Student: The target is a phage tail assembly chaperone from Weissella: MNIKVEQLAKKPFEVKGSVKNLKKTYIFQKEMAQMETLTEDNQGIEVFDAMADMIEKLIDYIDTMLHLTDKQREALEDLEQQEVINIAQYIAMKIMGMDDADIKKALSGEEESDEGLVTPEAE

The starting binder is a nanobody, numbered sequentially along its chain: QVQLQESGGGLVQAGGSLRLSCAASGSILSAFFITWYRQAPGKQREWVATMPPGGGTEYASSVEGRFTLSRDNAKNTVYLQMNSLKPEDTAVYYCNLKMLFTQYWGQGTQVTVSS

Co-folded model of the target and the binder:
């Protein structure tokens, strides 16, 4: 499949929808969920360690999935945190079988709670 | 944007059955972790059942053997079959889809089990 990350390259990255890449994506989701739990239960300084680990795992996931060059990884590390999060989310959604139209809808940041649960999209 | 709509709640006598539905707008239901939660009045929200993207359904011990989670990918709909209902199952039931940093909640559907 082709994954467009214009911040890192003009050409799309070619990534296989393989079981290997699917497994990497499941493991990544599990690791991020575990880190979120740690930030809720920890004291001040340990929260910073967990946050740094989350950022490093985001960058490592993107690098591994796209097979970045050293220059591309450096460019990734210069992006804003929210951009890095959005890139990782996009890659994961593509690997899990979503098309670009559905991913665009999912990443719009819509206020989902206006008729549902009080889980604000705008956080 | 993905929208979720639960349905199938209602009033039922103890020992009865209900089937809840969670219909997703948009596309791929199979890409998300699908979870049902419930919240009784004055209690914390509790986990009921989860279906990961690859399958392999898990249930809370309080509902295992009585509830069955299933999916119809063609209809983009998830079902929670609830059998042998007890008054303790009375709650608002919520459908949740989650993938990494993205999640969606339905509005909830009321289930009331009379003794």
């Amino acid at each position: 499949m082709n994954i467009k990350v214009e911040q890192l390259a003009k050409k799309p990255f070619e990534v296989k929808g393989s079981v290997k890449n699917l497994k990497k994506t499941y493991i990544f989701q599990k690791e991020m969920a575990q880190m979120e739990t740690l930030t809720e239960d920890n004291q001040g300084i340990e929260v910073f360690d967990a946050m740094a680990d989350m950022i490093e795992k985001l960058i490592d996931y993107i690098d591994t999935m796209l097979h970045l060059t050293d220059k591309q990884r450096e460019a990734l590390e210069d992006l804003e945190q929210q951009e890095v999060i959005n890139i990782a989310q996009y890659i994961a959604m593509k690997i899990m079988g979503m098309d670009d139209a559905d991913i665009k809808k999912a990443l719009s940041g819509e206020e989902e709670s206006d008729e549902g649960l009080v889980t604000p999209e705008a956080e | 944007q993905v929208q979720l709509q639960e349905s199938g709640g209602g009033l039922v006598q103890a020992g009865g059955s209900l089937r809840l539905s969670c219909a997703a707008s948009g596309s791929i239901l199979s890409a998300f972790f699908i979870t049902w939660y419930r919240q009784a009045p004055g209690k914390q929200r509790e986990w009921v059942a989860t279906m990961p993207p690859g399958g392999g359904t898990e249930y809370a011990s309080s509902v295992e053997g009585r509830f069955t989670l299933s999916r119809d990918n063609a209809k983009n709909t998830v079902y929670l079959q609830m059998n042998s209902l007890k008054p303790e199952d009375t709650a608002v039931y919520y459908c949740n889809l989650k993938m990494l940093f993205t999640q969606y909640w339905g509005q909830g559907t009321q289930v009331t089990v009379s003794s």

Tutor: All structures and outcomes here are computed predictions, with no measurements behind them.

Student: The first trial is A31P and L100F together, written A31->P/L100->F. The binder's A31, in CDR1, touches target M98, and its L100, in CDR3, lies against target F28, Q29, M32 and Q89. What happens?

Tutor: The pair ranks worse than the starting design, our baseline, and yields no reliable pose. Proline may distort the loop or phenylalanine may crowd the site, but their effects cannot be separated.

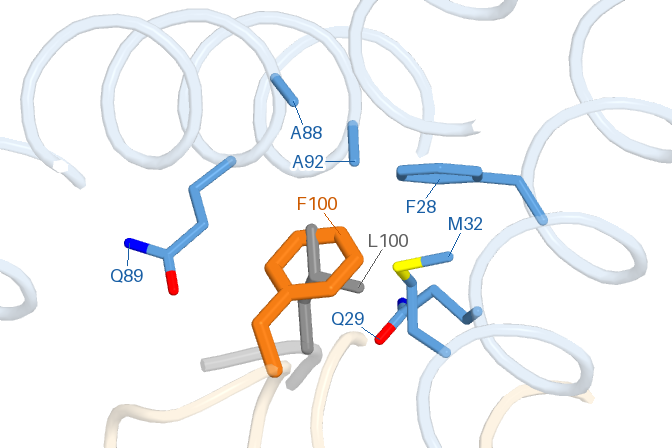
L100->F among target F28, Q29, M32 and Q89, with the old side chain gray, the new one orange and target residues blue. Each close-up shows one of several predicted models, with close polar atoms joined by dashes; some don't hold up in repeat predictions, and the text doesn't count them.

Student: What about P53->L? This CDR2 proline rests on target Y26 and M96.

Tutor: The calculation disfavors it and cannot place the binder with confidence. The loop may need proline's compact, rigid ring.

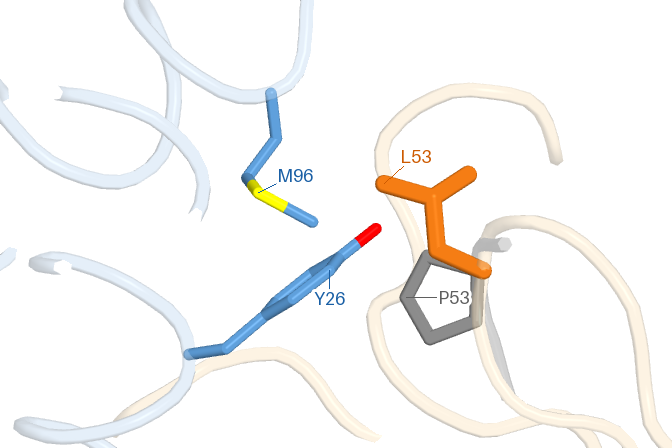
P53->L laid onto the baseline pose, beside target Y26 and M96.

Student: Its neighbor G54 only grazes target Y26. How does G54->K fare?

Tutor: It ranks about level, so the baseline stays. Lysine lies against target L22 and Y26, with a backbone hydrogen bond to the latter. The cost of confining a long, charged side chain may offset those gains.

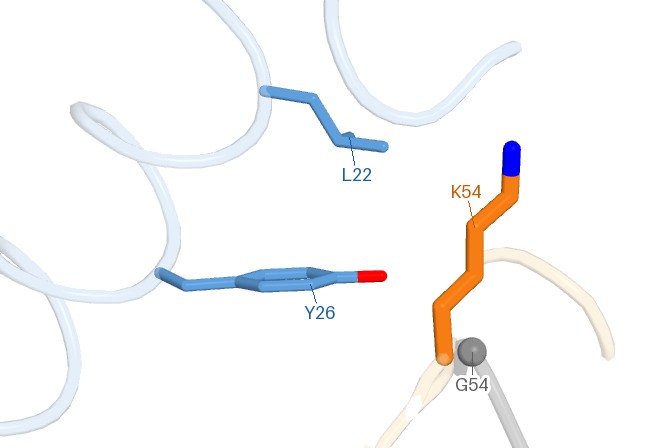
G54->K beside target L22 and Y26.

Student: In CDR3, F101 contacts target M32, L58 and I85 and makes a backbone hydrogen bond to Q89. What does F101->L do?

Tutor: It underperforms in silico, leaving no dependable pose. Leucine is also hydrophobic, but probably too small to fill this patch.

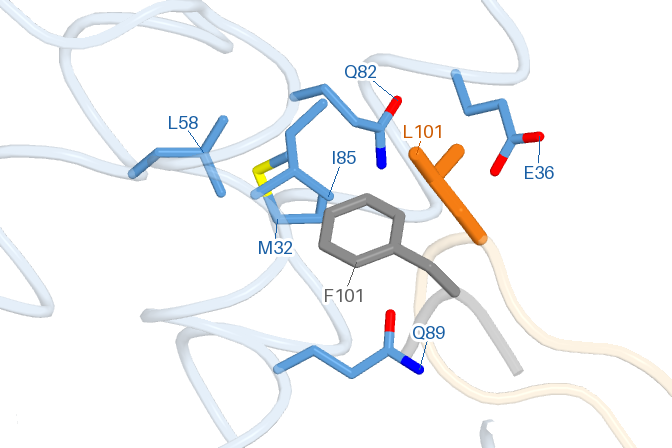
F101->L with target M32, L58, I85 and Q89.

Student: And P53->M, at the proline lying on target Y26 and M96?

Tutor: That comes out far behind, with the binder's placement uncertain. As with leucine, a longer hydrophobic chain seems a poor substitute for the ring.

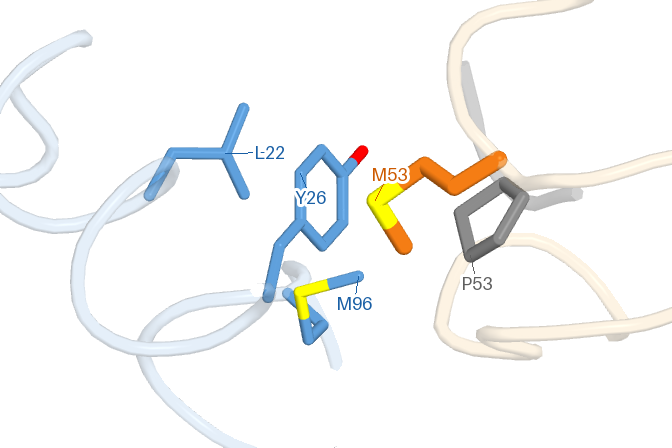
P53->M overlaid on the baseline pose, near target L22, Y26 and M96.

Student: I28 in CDR1 leans on target M98. How does I28->N rank?

Tutor: Worse, and no trustworthy pose emerges. A polar amide is presumably a poorer partner for methionine than isoleucine's hydrocarbon.

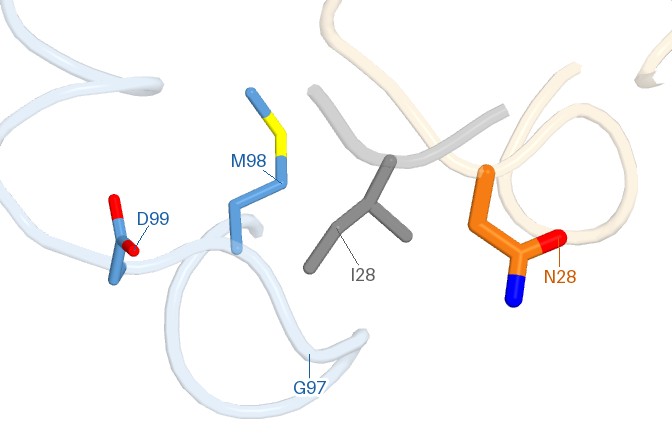
I28->N near target G97, M98 and D99.

Student: Next is L100->F/T102->V. Binder L100 contacts target F28, Q29, M32 and Q89, while binder T102 touches target M93 and hydrogen-bonds to Q89 through backbone and side chain.

Tutor: This pair is disfavored, with no pose firm enough to interpret. Valine removes a hydroxyl, and phenylalanine adds bulk. Both trials containing L100->F fall behind, but neither isolates it.

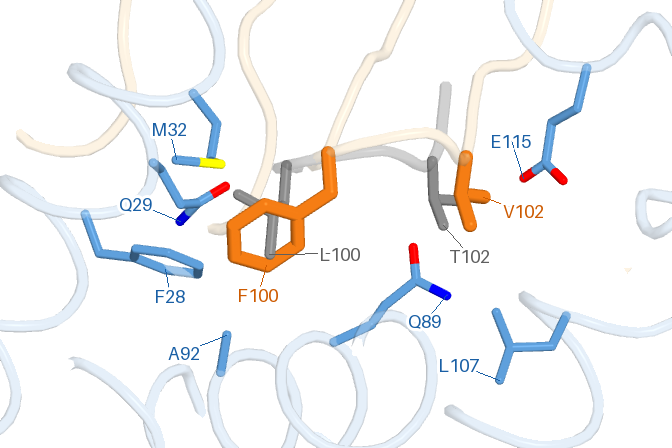
L100->F/T102->V with target F28, Q29, M32, Q89 and L107.

Student: S27 in CDR1 just brushes target D102. What comes of S27->N?

Tutor: It comes out ahead and becomes the baseline. Asparagine only skims target M98 and D102. Elsewhere, binder F32 gains contact with target M93, and binder M99 loses its backbone hydrogen bond to target Q89. These changes do not clearly explain the gain.

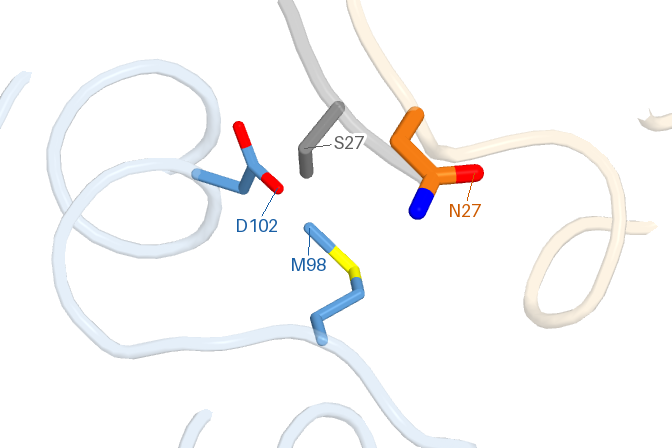
S27->N beside target M98 and D102.

Student: K98 in CDR3 forms a salt bridge with target E36. What about K98->N?

Tutor: It ranks worse. Asparagine hardly reaches E36, and backbone hydrogen bonds to target Q89 disappear at binder F101 and T102 while one appears at L100. The charge pair probably helps hold the loop in register.

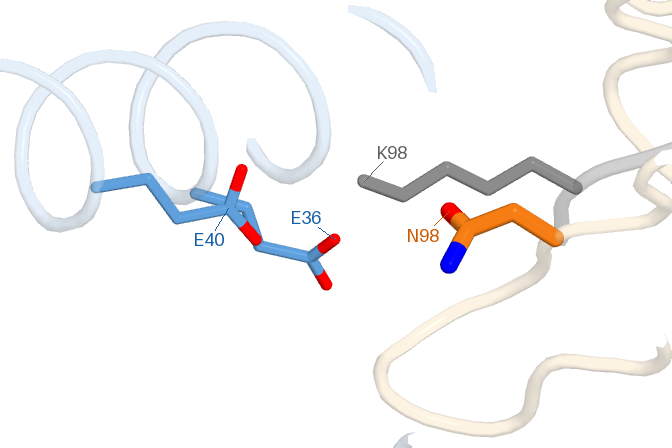
K98->N with target E36 and E40.

Student: Then comes F33->Y/T102->I. In the baseline, binder F33 touches target Q29 and K30, and binder T102 hydrogen-bonds to target Q89.

Tutor: The calculation favors this pair, and both replacements carry forward. Tyrosine keeps only the Q29 contact, while isoleucine trades the hydrogen bonds for packing against target Q89, M93 and L107. Binder M99 regains its backbone bond to Q89, and binder F101 loses target M54. Added hydrophobic burial may be the reason, though neither replacement can take sole credit.

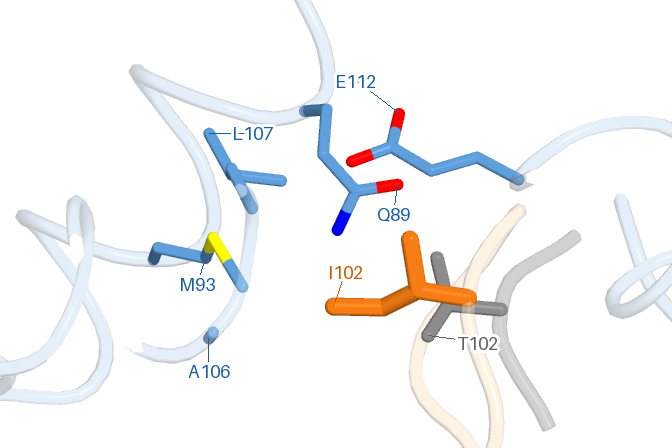
T102->I among target Q89, M93 and L107.

Student: N27->S restores the binder's serine where asparagine lightly touches target M98 and D102. Does it matter?

Tutor: The ranking is about unchanged, so N27 stays. Serine makes no lasting target contact, and the pose shifts. Asparagine's earlier advantage seems to depend on the surrounding sequence.

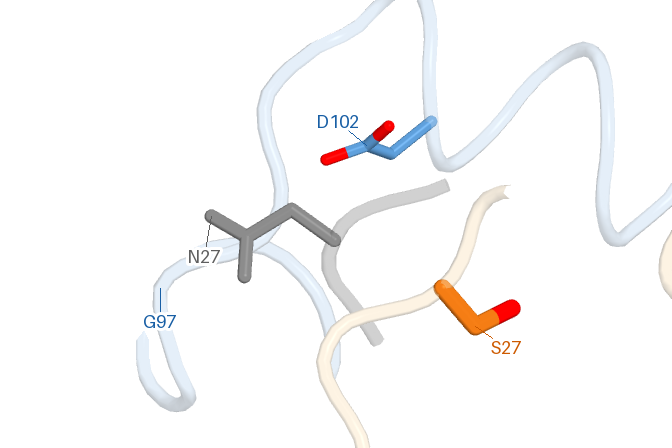
N27->S near target G97 and D102.

Student: Binder Y33 sits against target Q29. How does Y33->R do?

Tutor: It falls behind in the prediction. Arginine merely grazes target A33, and binder V2 loses contact with target A106. An aromatic ring likely covers this stretch of helix better than a flexible, charged chain.

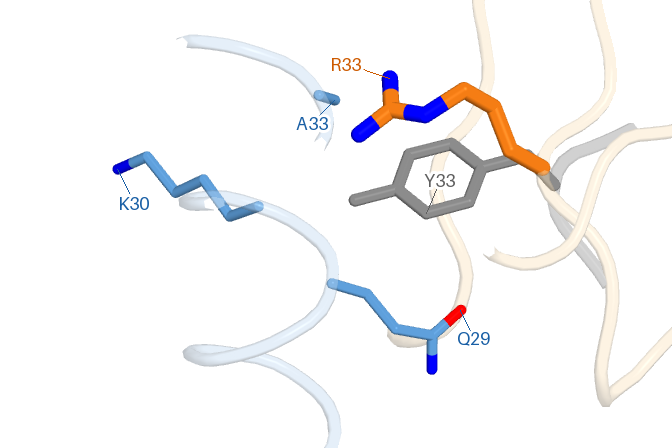
Y33->R beside target Q29, K30 and A33.

Student: What about P53->A, which puts a small residue where the binder's proline meets target Y26 and M96?

Tutor: It underperforms. Alanine scarcely reaches either one. Binder V2 loses target A106 and binder M99 its backbone bond to target Q89, although binder F101 gains target M54. With smaller and larger replacements all behind, proline's particular shape and backbone constraint seem to matter.

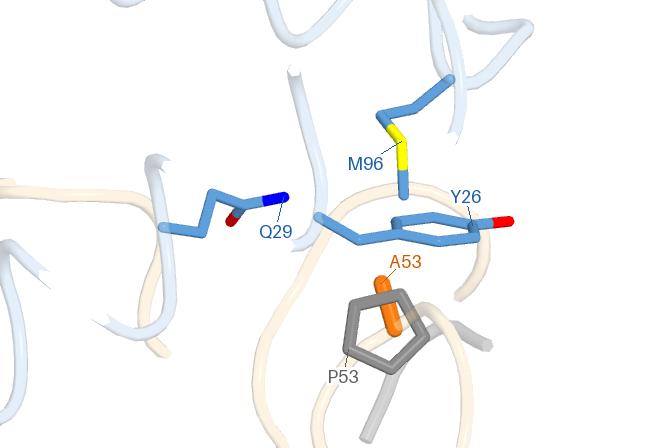
P53->A with target Y26, Q29 and M96.

Student: F101->L returns on this baseline, where the binder's ring still contacts target M32, L58 and I85, with a backbone bond to Q89. What happens here?

Tutor: Again it ranks worse. Leucine keeps M32, I85 and the hydrogen bond but misses L58, and binder I102 loses target M93. That supports the idea that this patch needs phenylalanine's reach.

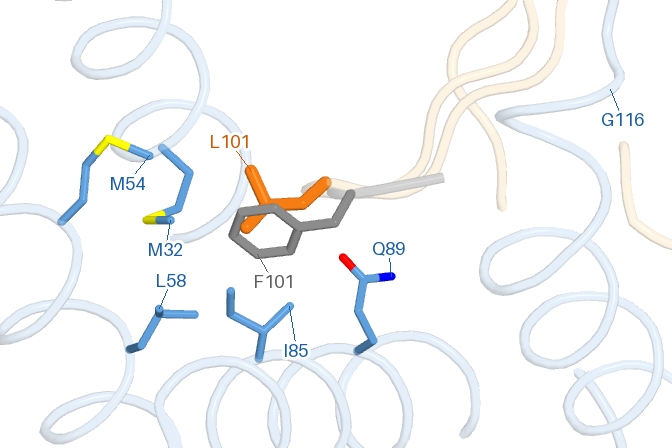
F101->L among target M32, M54, L58, I85 and Q89.

Student: And G54->A, at the binder glycine that brushes target Y26?

Tutor: It outperforms the baseline in silico and is kept. Alanine settles against Y26, and binder F101 picks up target M54. A methyl group may supply contact without the flexibility and charge of lysine, although that trial used an earlier baseline.

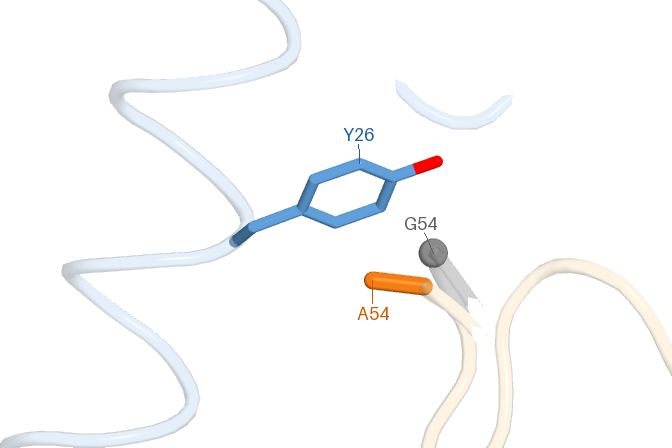
G54->A beside target Y26.

Student: Binder L100 nestles among target F28, Q29, M32 and Q89. What does L100->R do?

Tutor: It is strongly disfavored, and the binder has no convincing placement. Burying a long, charged side chain beside phenylalanine and methionine is probably costly.

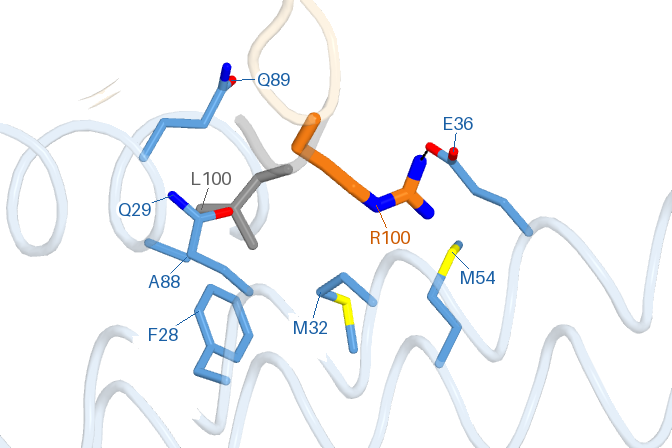
L100->R among target F28, Q29, M32 and Q89.

Student: S30 in CDR1 makes only glancing contact with target M96. How about S30->F?

Tutor: It ranks better and joins the baseline. The ring lies on target G97 and M98, while binder N27 gains a backbone hydrogen bond to target D102 and binder I28 also meets that residue. Covering this target loop plausibly seats CDR1 more closely.

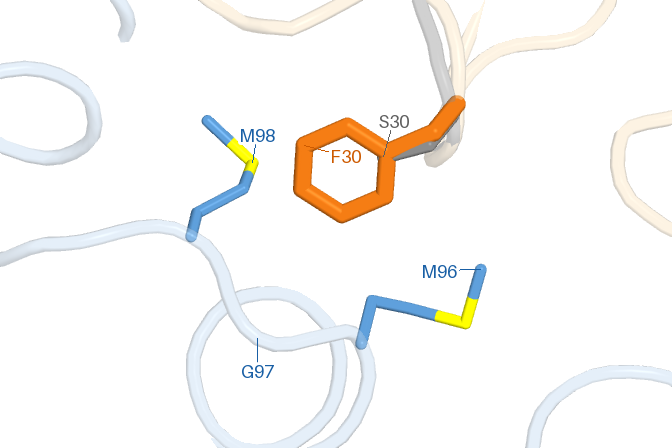
S30->F with target M96, G97 and M98.

Student: What about N27->T/Y104->F? Binder N27 has that bond to target D102, and binder Y104 rests on target A106 and hydrogen-bonds to its backbone.

Tutor: The pair comes out far behind, so the baseline stands. Both hydrogen bonds vanish: threonine only skims target M98, and phenylalanine simply rests on A106. The pose shifts, with binder F30 losing target G97 and M98, binder M99 losing target Q29, and binder F101 gaining target M32. The bonds may anchor the pose, but the loss cannot be assigned to either replacement.

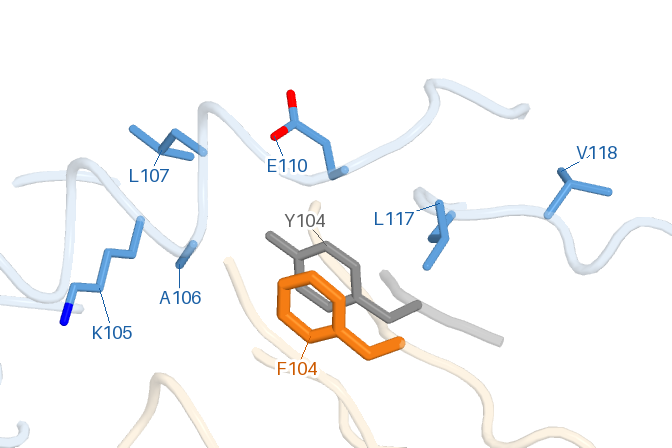
Y104->F near target K105, A106 and L107.

Student: Which design is best overall?

Tutor: The one carrying S27->N/S30->F/F33->Y/G54->A/T102->I, which ranks far better than the start and has a confidently predicted interface: QVQLQESGGGLVQAGGSLRLSCAASGNILFAFYITWYRQAPGKQREWVATMPPAGGTEYASSVEGRFTLSRDNAKNTVYLQMNSLKPEDTAVYYCNLKMLFIQYWGQGTQVTVSS

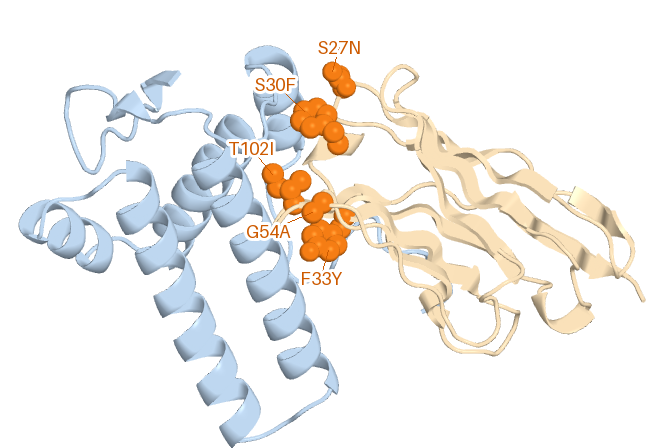
The final complex, with the target pale blue, the binder pale orange and side chains that differ from the start as orange spheres.

Student: So what does this target want from a binder?

Tutor: The predictions favor a hydrophobic CDR3 against the target's helices. Binder M99 covers target A92, M93 and M96, binder L100 fits beside target F28 and M32, and the ring of binder F101 reaches target M54, L58 and I85. Polar links surround that core: backbone hydrogen bonds to target Q89, a salt bridge from binder K98 to target E36, and a hydrogen bond from binder Y104 to the backbone of target A106.

They also favor hydrophobic binder residues, including I28 and F30, around target M98, with binder N27 bonding to target D102. In CDR2, rigid P53 and small A54 suit target Y26. Binder Y33 and I102 are favored as a pair.

In the binder, the predictions argue against arginine at 33 or 100, asparagine at 28 or 98, shrinking F101 to leucine, replacing P53, and giving up the hydrogen bonds at 27 and 104 together.